# Shaping a nanobody against a bacterial dUTP diphosphatase

A phenylalanine sits on a strand of dUTP diphosphatase from a Clostridiales bacterium, with a serine, a lysine and a glutamate nearby. A nanobody (VHH) is modelled against this site. All structures and binding effects here are computed, and none is measured.

Target sequence: MIERKKLLIKKVYPNATIPEYATAGAAALDLRYCGDKNITLAVGEIKSIPTGIAVAVPEGTVAVVCARSGLAFKRGITLTNGIGIIDPDYRGEIFVGLKNHGSALFTVHPGDRIAQMLLIPIYAVDLIETDDIGETERGDRGFGSTGLK

Starting nanobody: QVQLVESGGGSVQAGGSLRLSCAASGSISSFNALAWFRQAPGKGREGVAVIVGRTYYADAVKGRFTISQDNAKNTLYLQMNSLKPEDTAMYYCAATNGIFYRGGPFKASNYEYWGQGTQVTVSS

In silico complex, binder last:
Amino acid sequence: MIERKKLLIKKVYPNATIPEYATAGAAALDLRYCGDKNITLAVGEIKSIPTGIAVAVPEGTVAVVCARSGLAFKRGITLTNGIGIIDPDYRGEIFVGLKNHGSALFTVHPGDRIAQMLLIPIYAVDLIETDDIGETERGDRGFGSTGLK
Amino acid sequence: QVQLVESGGGSVQAGGSLRLSCAASGSISSFNALAWFRQAPGKGREGVAVIVGRTYYADAVKGRFTISQDNAKNTLYLQMNSLKPEDTAMYYCAATNGIFYRGGPFKASNYEYWGQGTQVTVSS
Repeated sequence: MIERKKLLIKKVYPNATIPEYATAGAAALDLRYCGDKNITLAVGEIKSIPTGIAVAVPEGTVAVVCARSGLAFKRGITLTNGIGIIDPDYRGEIFVGLKNHGSALFTVHPGDRIAQMLLIPIYAVDLIETDDIGETERGDRGFGSTGLK
Repeated sequence: QVQLVESGGGSVQAGGSLRLSCAASGSISSFNALAWFRQAPGKGREGVAVIVGRTYYADAVKGRFTISQDNAKNTLYLQMNSLKPEDTAMYYCAATNGIFYRGGPFKASNYEYWGQGTQVTVSS
């Protein structure tokens, strides 16, 4: 059960595609390449992929841009910054920075789905510096461990 | 290691045309974005035209200027038609392998590599 928020969106280029959820149960909107020519990524290359859209992210939320699982698992195509963060005050065109970690040349065609985007609620924090943050059963163990199990 | 060298600047009367060229020492097709910027005397550096998946133009030059690249010649071009005195500026070629962080394709701080510039002067 997902709470719905209004997300204002505009085309900054006439032939942009307004994102849609691929299925009724999808958690994220598909983002598509908006351009006239193929973009080719050689192995190891980074390219900015224009989407032709801009959004007004609601206050108290952030839009997060993530890799598509199929591109990542099958072709090794990821976002070069891990995830993209779109702040509530950003009004520019959304660009997706793709990196080819795969073993072969990858081509993005106009209209291809290149990433996905979801809206996440956030909290701003007032940091309280202290010498004592208390204890938990976990203590100070955790980060720096490779314990995937 | 990347060098960009502009040429094709000069003086022309209003209404005239010039074609700027930017030769690159590395493969021009490998860059994330390629751009022309300009700087008039006493003003800041402003974006003119950019290639990143598609072309972008500043409003002041739309319909008059055309950015293009020739990968075989490893050269970026700016065709400038219907030139006006306000187009007088030093024109810079720029490129980046990075992604745009903020400000989009016209923000100069997004560009890693710059040429030394070529002067364009448009007389009335």

Numbering runs sequentially along each chain, without an antibody scheme. Each trial changes the nanobody and is compared with the parent, the best design so far. Changes are carried forward only when they improve on it.

## CDR2 and the loops beside it

Do S30N, R54K and R102F together predict a stronger binder, a weaker one or no change? A much weaker one, with no reliable pose. S30 only brushes the target, but R54 in CDR2 forms a salt bridge with target E93, rests on Y13 and hydrogen-bonds to the C34 backbone. R102 in CDR3 pairs with target D87. Lysine is shorter than arginine and phenylalanine is uncharged, so both bridges may suffer.

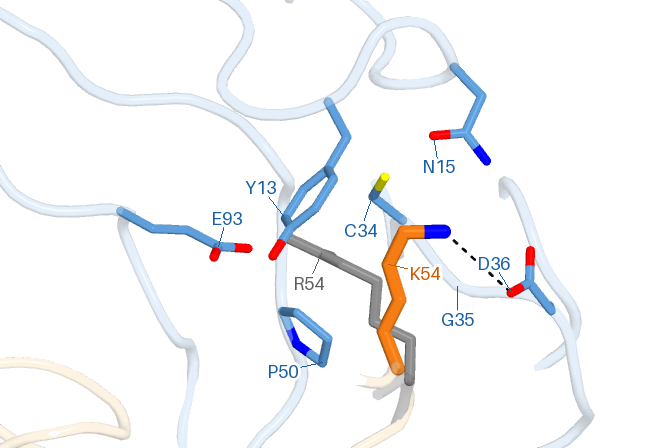
R54K near target Y13, C34 and E93, with the old side chain gray, the new one orange and target residues blue. These views use one predicted model apiece and draw its polar contacts as dashes; only those that persist from model to model count as bonds in the text.

How do G53F, R54I, I99N and F100H affect the predicted favourability of binding? It falls sharply, and the pose becomes uncertain. In the parent, G53's backbone hydrogen-bonds to target Y33, I99 lies against target T80 and N81, and F100 against target F95. The set adds bulk to CDR2, removes its arginine and makes CDR3 more polar; any of these could be responsible.

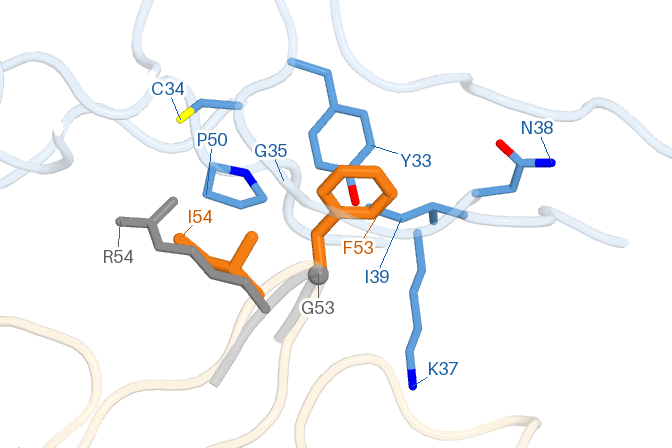
G53F and R54I laid onto the parent's pose, near target Y33, C34 and P50.

N32K, G53Y and I99N would impair recognition: true? True, and severely, the model predicts; it cannot place the binder confidently. N32 in CDR1 normally hydrogen-bonds to both the backbone and side chain of target S48. A lysine may overshoot that serine and repel target K47, though the other changes cloud the cause.

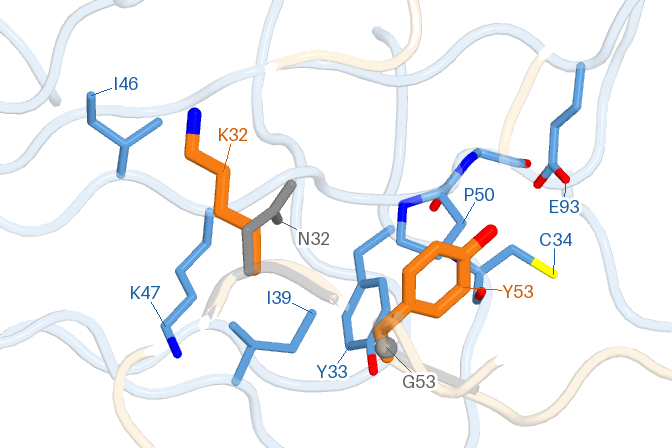
G53Y and N32K laid onto the parent's pose, near target Y33, K47 and P50.

## CDR1 and CDR2 along the target's strands

Where does N32D fall: stronger, weaker or unchanged? Predicted binding is about the same. Aspartate has asparagine's shape and keeps its packing and hydrogen bonds at target S48. Its charge brings no evident benefit beside target K47.

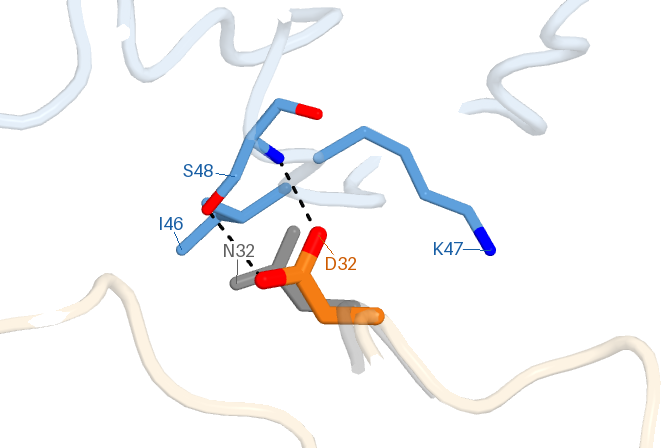
N32D beside target I46, K47 and S48.

What do G53R, Y56L, F100T and R102F do to computed binding? It becomes far less favourable, with no dependable pose. Y56 in CDR2 hydrogen-bonds to target E93 and packs against E93 and F95. Leucine cannot make that bond, and the same set removes F100's ring and R102's charge, so blame cannot be assigned.

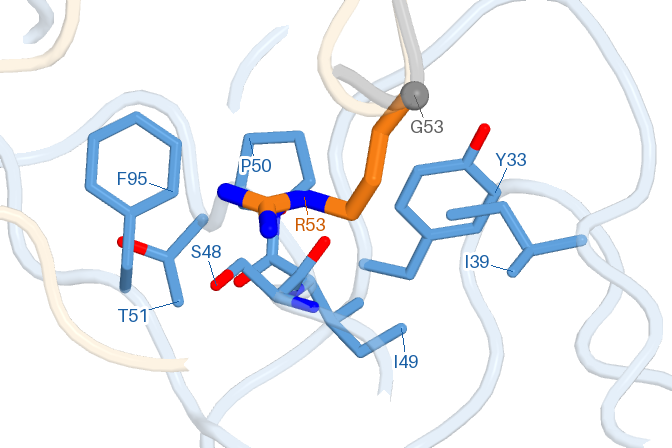
G53R laid onto the parent's pose, near target Y33, S48 and P50.

Would S30A impair recognition? No, predicted recognition stays steady. Serine and alanine both just graze target E45 and K47, suggesting that this CDR1 hydroxyl contributes little.

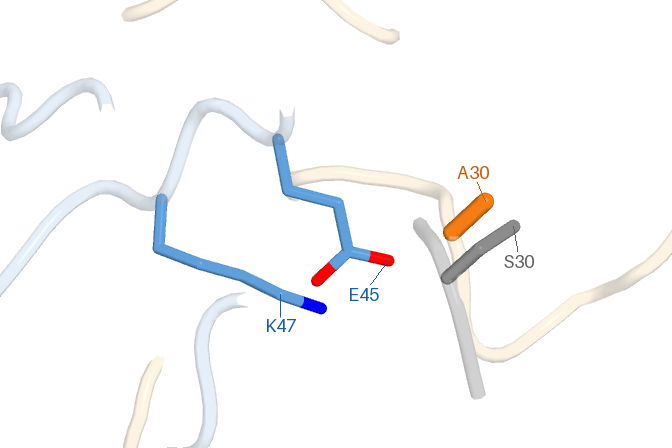
S30A near target E45 and K47.

Is Y56W expected to strengthen binding, weaken it or leave it alone? It weakens it greatly, leaving the pose unresolved. Tryptophan is still aromatic, but it is wider and lacks the hydroxyl that can reach target E93. The site seems to need tyrosine's particular shape and polar tip.

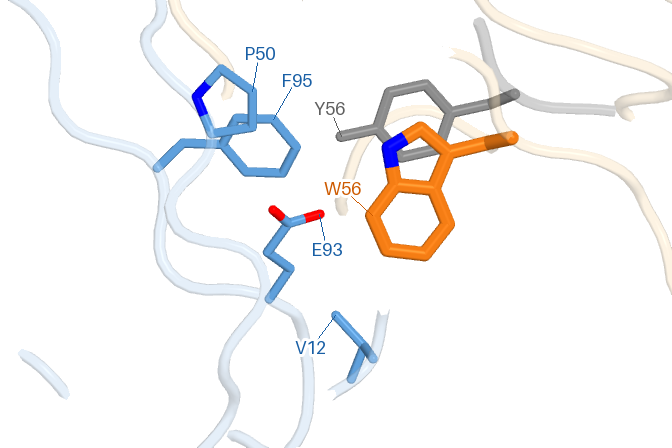
Y56W near target P50, E93 and F95.

How does predicted binding respond to N32Q, G53M, R54H and Y56N? Its favourability drops steeply, and no clear pose emerges. Both CDR2 partners of target E93 give way to shorter residues that may not reach it, while positions 32 and 53 grow.

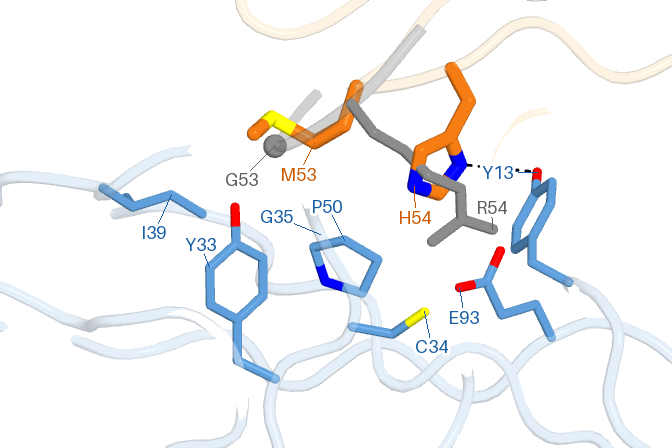
R54H and G53M near target Y13, Y33, C34 and E93.

N32Q alone would impair recognition: true? True, the prediction is worse and the pose uncertain. Glutamine keeps the amide but adds a methylene. Since aspartate is tolerated, length probably matters more than charge for bonding to target S48.

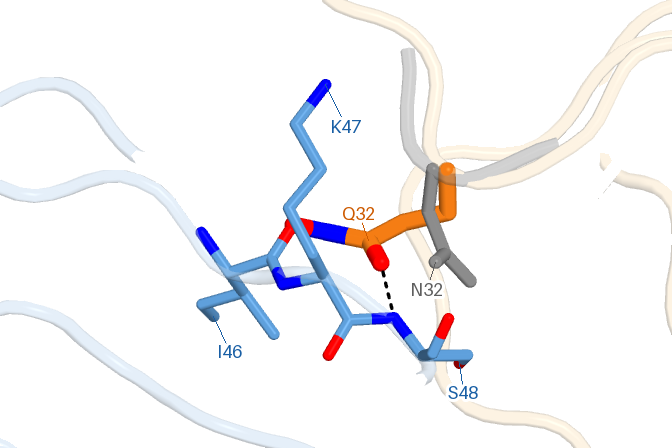
N32Q beside target I46, K47 and S48.

Which way does V52Q go: stronger, weaker or neither? Much weaker in the model, without a trustworthy pose. V52 in CDR2 packs against target S48 and F95, where a polar amide probably sheds water without finding good partners.

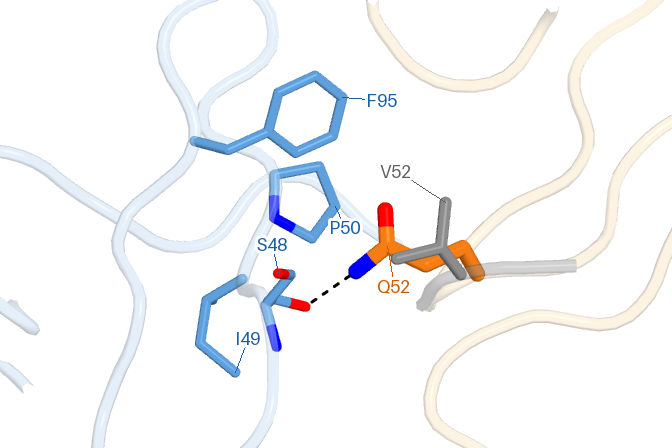
V52Q near target S48, P50 and F95.

## CDR3 and its neighbours

How do V52L, G98Y and R102Q affect the predicted favourability of binding? It goes up, and this design becomes the parent. L52 keeps a hydrophobic contact with target F95, while Y98 only skims S48. Q102 trades the salt bridge with target D87 for a hydrogen bond to the I85 backbone and packing on Y90.

CDR3 also rearranges its contacts: I99 moves from target T80 and N81 to I46, and F100's backbone bonds to target S48. R54 loses its bond to target C34. No single change can claim the gain.

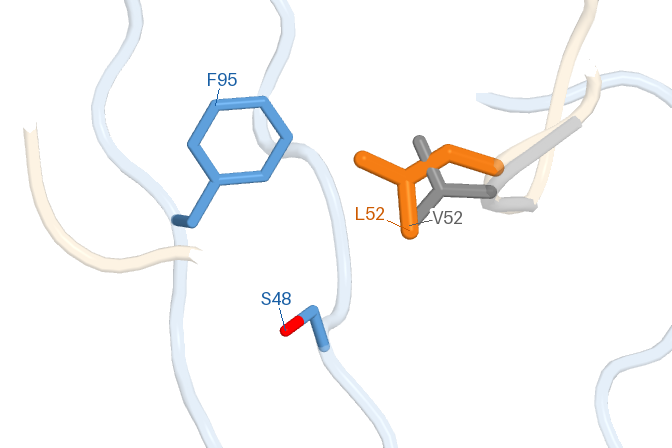
V52L beside target S48 and F95.

Would L52G, Y98F and Y101F impair recognition? Yes, heavily by prediction, and the pose is in doubt. Glycine removes the side chain that covers target F95. Y101, which lies on target G84 and I85 and bonds to the I85 backbone, loses its hydroxyl, as does Y98.

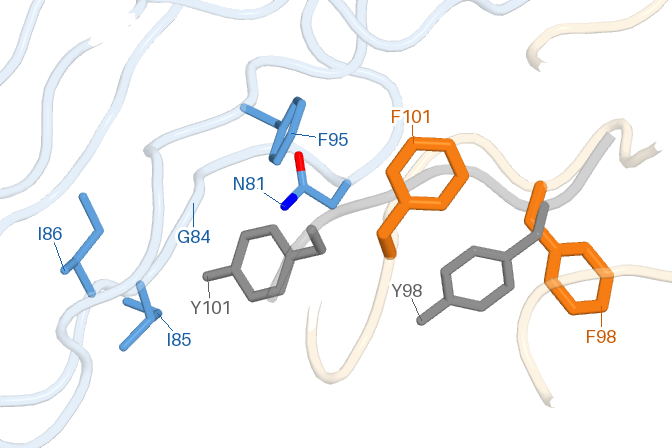
Y101F and Y98F laid onto the parent's pose, near target G84, I85 and F95.

Does Y101Q make a stronger binder, a weaker one or an equal one? About equal, as computed. Glutamine gives up the contacts with target G84 and I85 and only brushes N81, Y90, E93 and F95, while R54 regains its bond to target C34. The ring appears dispensable in this parent.

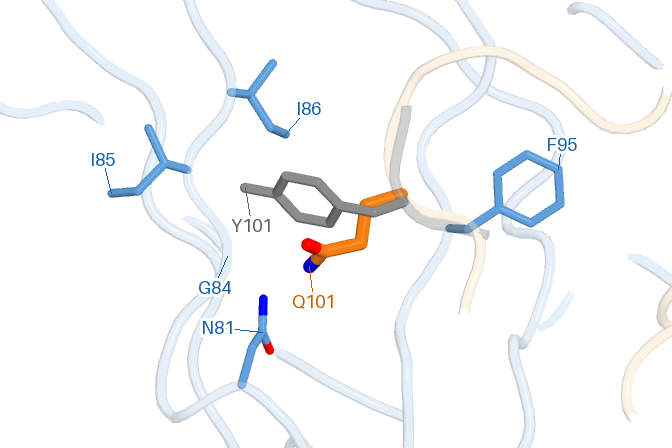
Y101Q near target N81, G84, I85 and F95.

What happens to modelled binding with S30A, Y56N and Y101K? It becomes less favourable. A30 still grazes the target, but neither N56 nor K101 holds a steady contact. S29 lets go of target K47 and F100 of target F95, despite new CDR2 contacts with target C34, K37 and P50. Because other trials tolerate S30A and glutamine at 101, losing Y56 is a likely cause, though lysine may contribute.

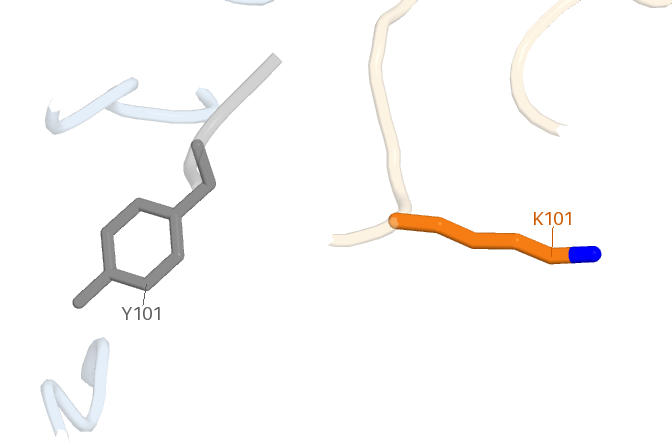
Y101K, with the parent laid onto the new pose and no target residue close enough to draw.

G53Y, Y56N and I99W would impair recognition: true? True, the predicted loss is large, with no settled pose. Y56's hold on target E93 is removed, and large rings replace G53, beside target Y33, and I99, beside target I46. Crowding may compound the loss.

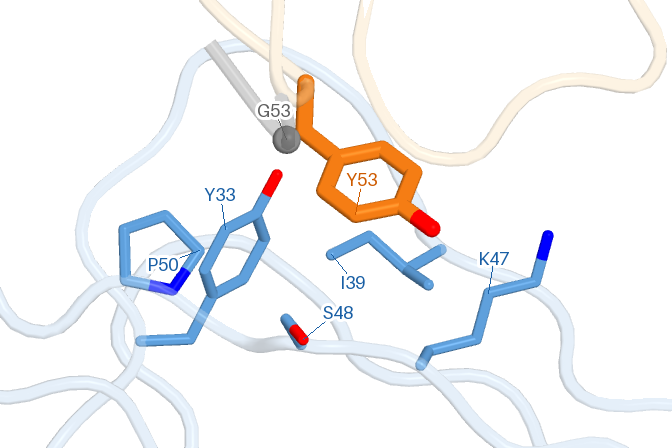
G53Y near target Y33, K47, S48 and P50.

Do N32D, N97H, I99V and N110Q predict stronger, weaker or unchanged binding? Stronger, and all four pass to the new parent. D32 restores a hydrogen bond to target S48 that N32 no longer makes in the parent. H97 and V99 lightly touch target I46 and S48, respectively, and Q110 has no steady contact.

Elsewhere, R54 picks up target C34 and P50, and Y101 picks up target Y90, while G53 and F100 lose contacts. N32D alone was neutral earlier, so the gain may depend on its context.

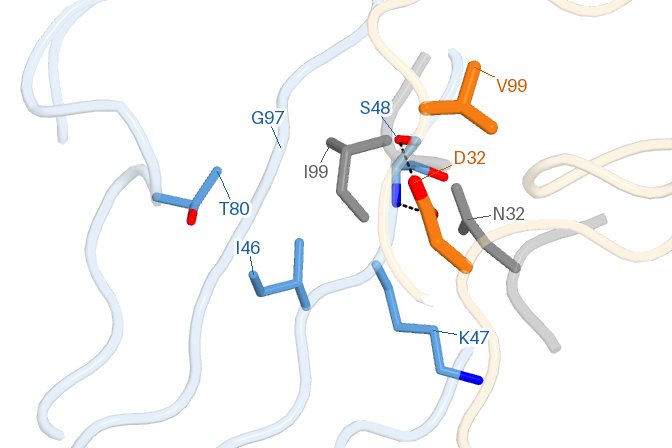
N32D and I99V near target I46, K47, S48 and T80.

How does P105I affect the predicted favourability of binding? It rises, and the change is kept. Neither residue steadily touches the target here, so contacts at this position do not explain the result. Y101 gains a hydrogen bond to the backbone of target F95, perhaps because removing proline lets CDR3 settle differently.

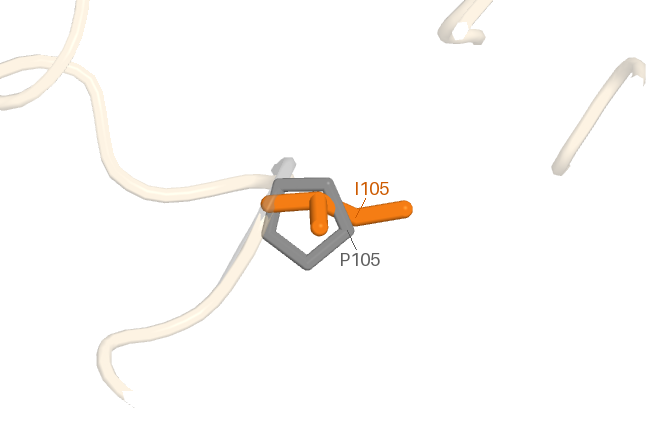
P105I, with no target residue close enough to draw.

## The whole interface

This last design is the best overall, predicted to bind far better than the start and with a confidently modelled interface. It carries N32D, V52L, N97H, G98Y, I99V, R102Q, P105I and N110Q.

Final nanobody: QVQLVESGGGSVQAGGSLRLSCAASGSISSFDALAWFRQAPGKGREGVAVILGRTYYADAVKGRFTISQDNAKNTLYLQMNSLKPEDTAMYYCAATHYVFYQGGIFKASQYEYWGQGTQVTVSS

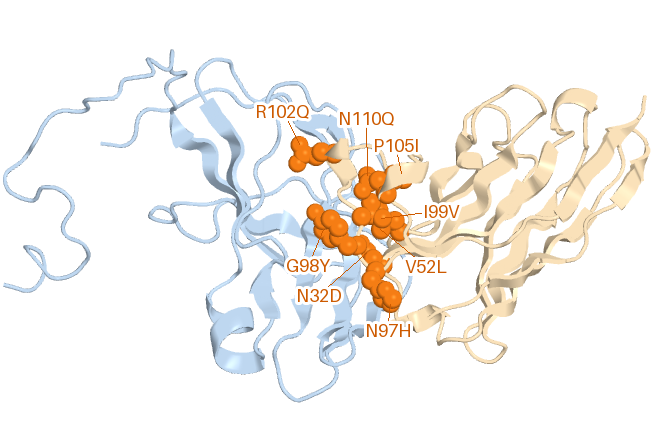
The final complex, with the target pale blue, the binder pale orange and side chains that differ from the start as orange spheres.

The predictions favour a binder that covers target F95 and makes polar contacts around it. In CDR2, that means valine or leucine at 52 and tyrosine at 56, which also bonds to target E93. Arginine at 54 reaches the same glutamate, and glycine at 53 is the safe choice. Every variant replacing 53 or 54 fares badly, though always alongside other changes.

In CDR1, the backbones of 29 and 31 hold target K47, and position 32 needs a short polar side chain, asparagine or aspartate, for target S48. CDR3 is more adaptable. In the best design, Y101 lies on target Y90, I94 and F95, Q102 bonds to the backbones of target I85 and D87, and isoleucine outperforms proline at 105.

The models argue against a longer side chain at 32, glutamine at 52 and tryptophan at 56, and they give reason for caution about bulk at 53 or any change that releases target E93.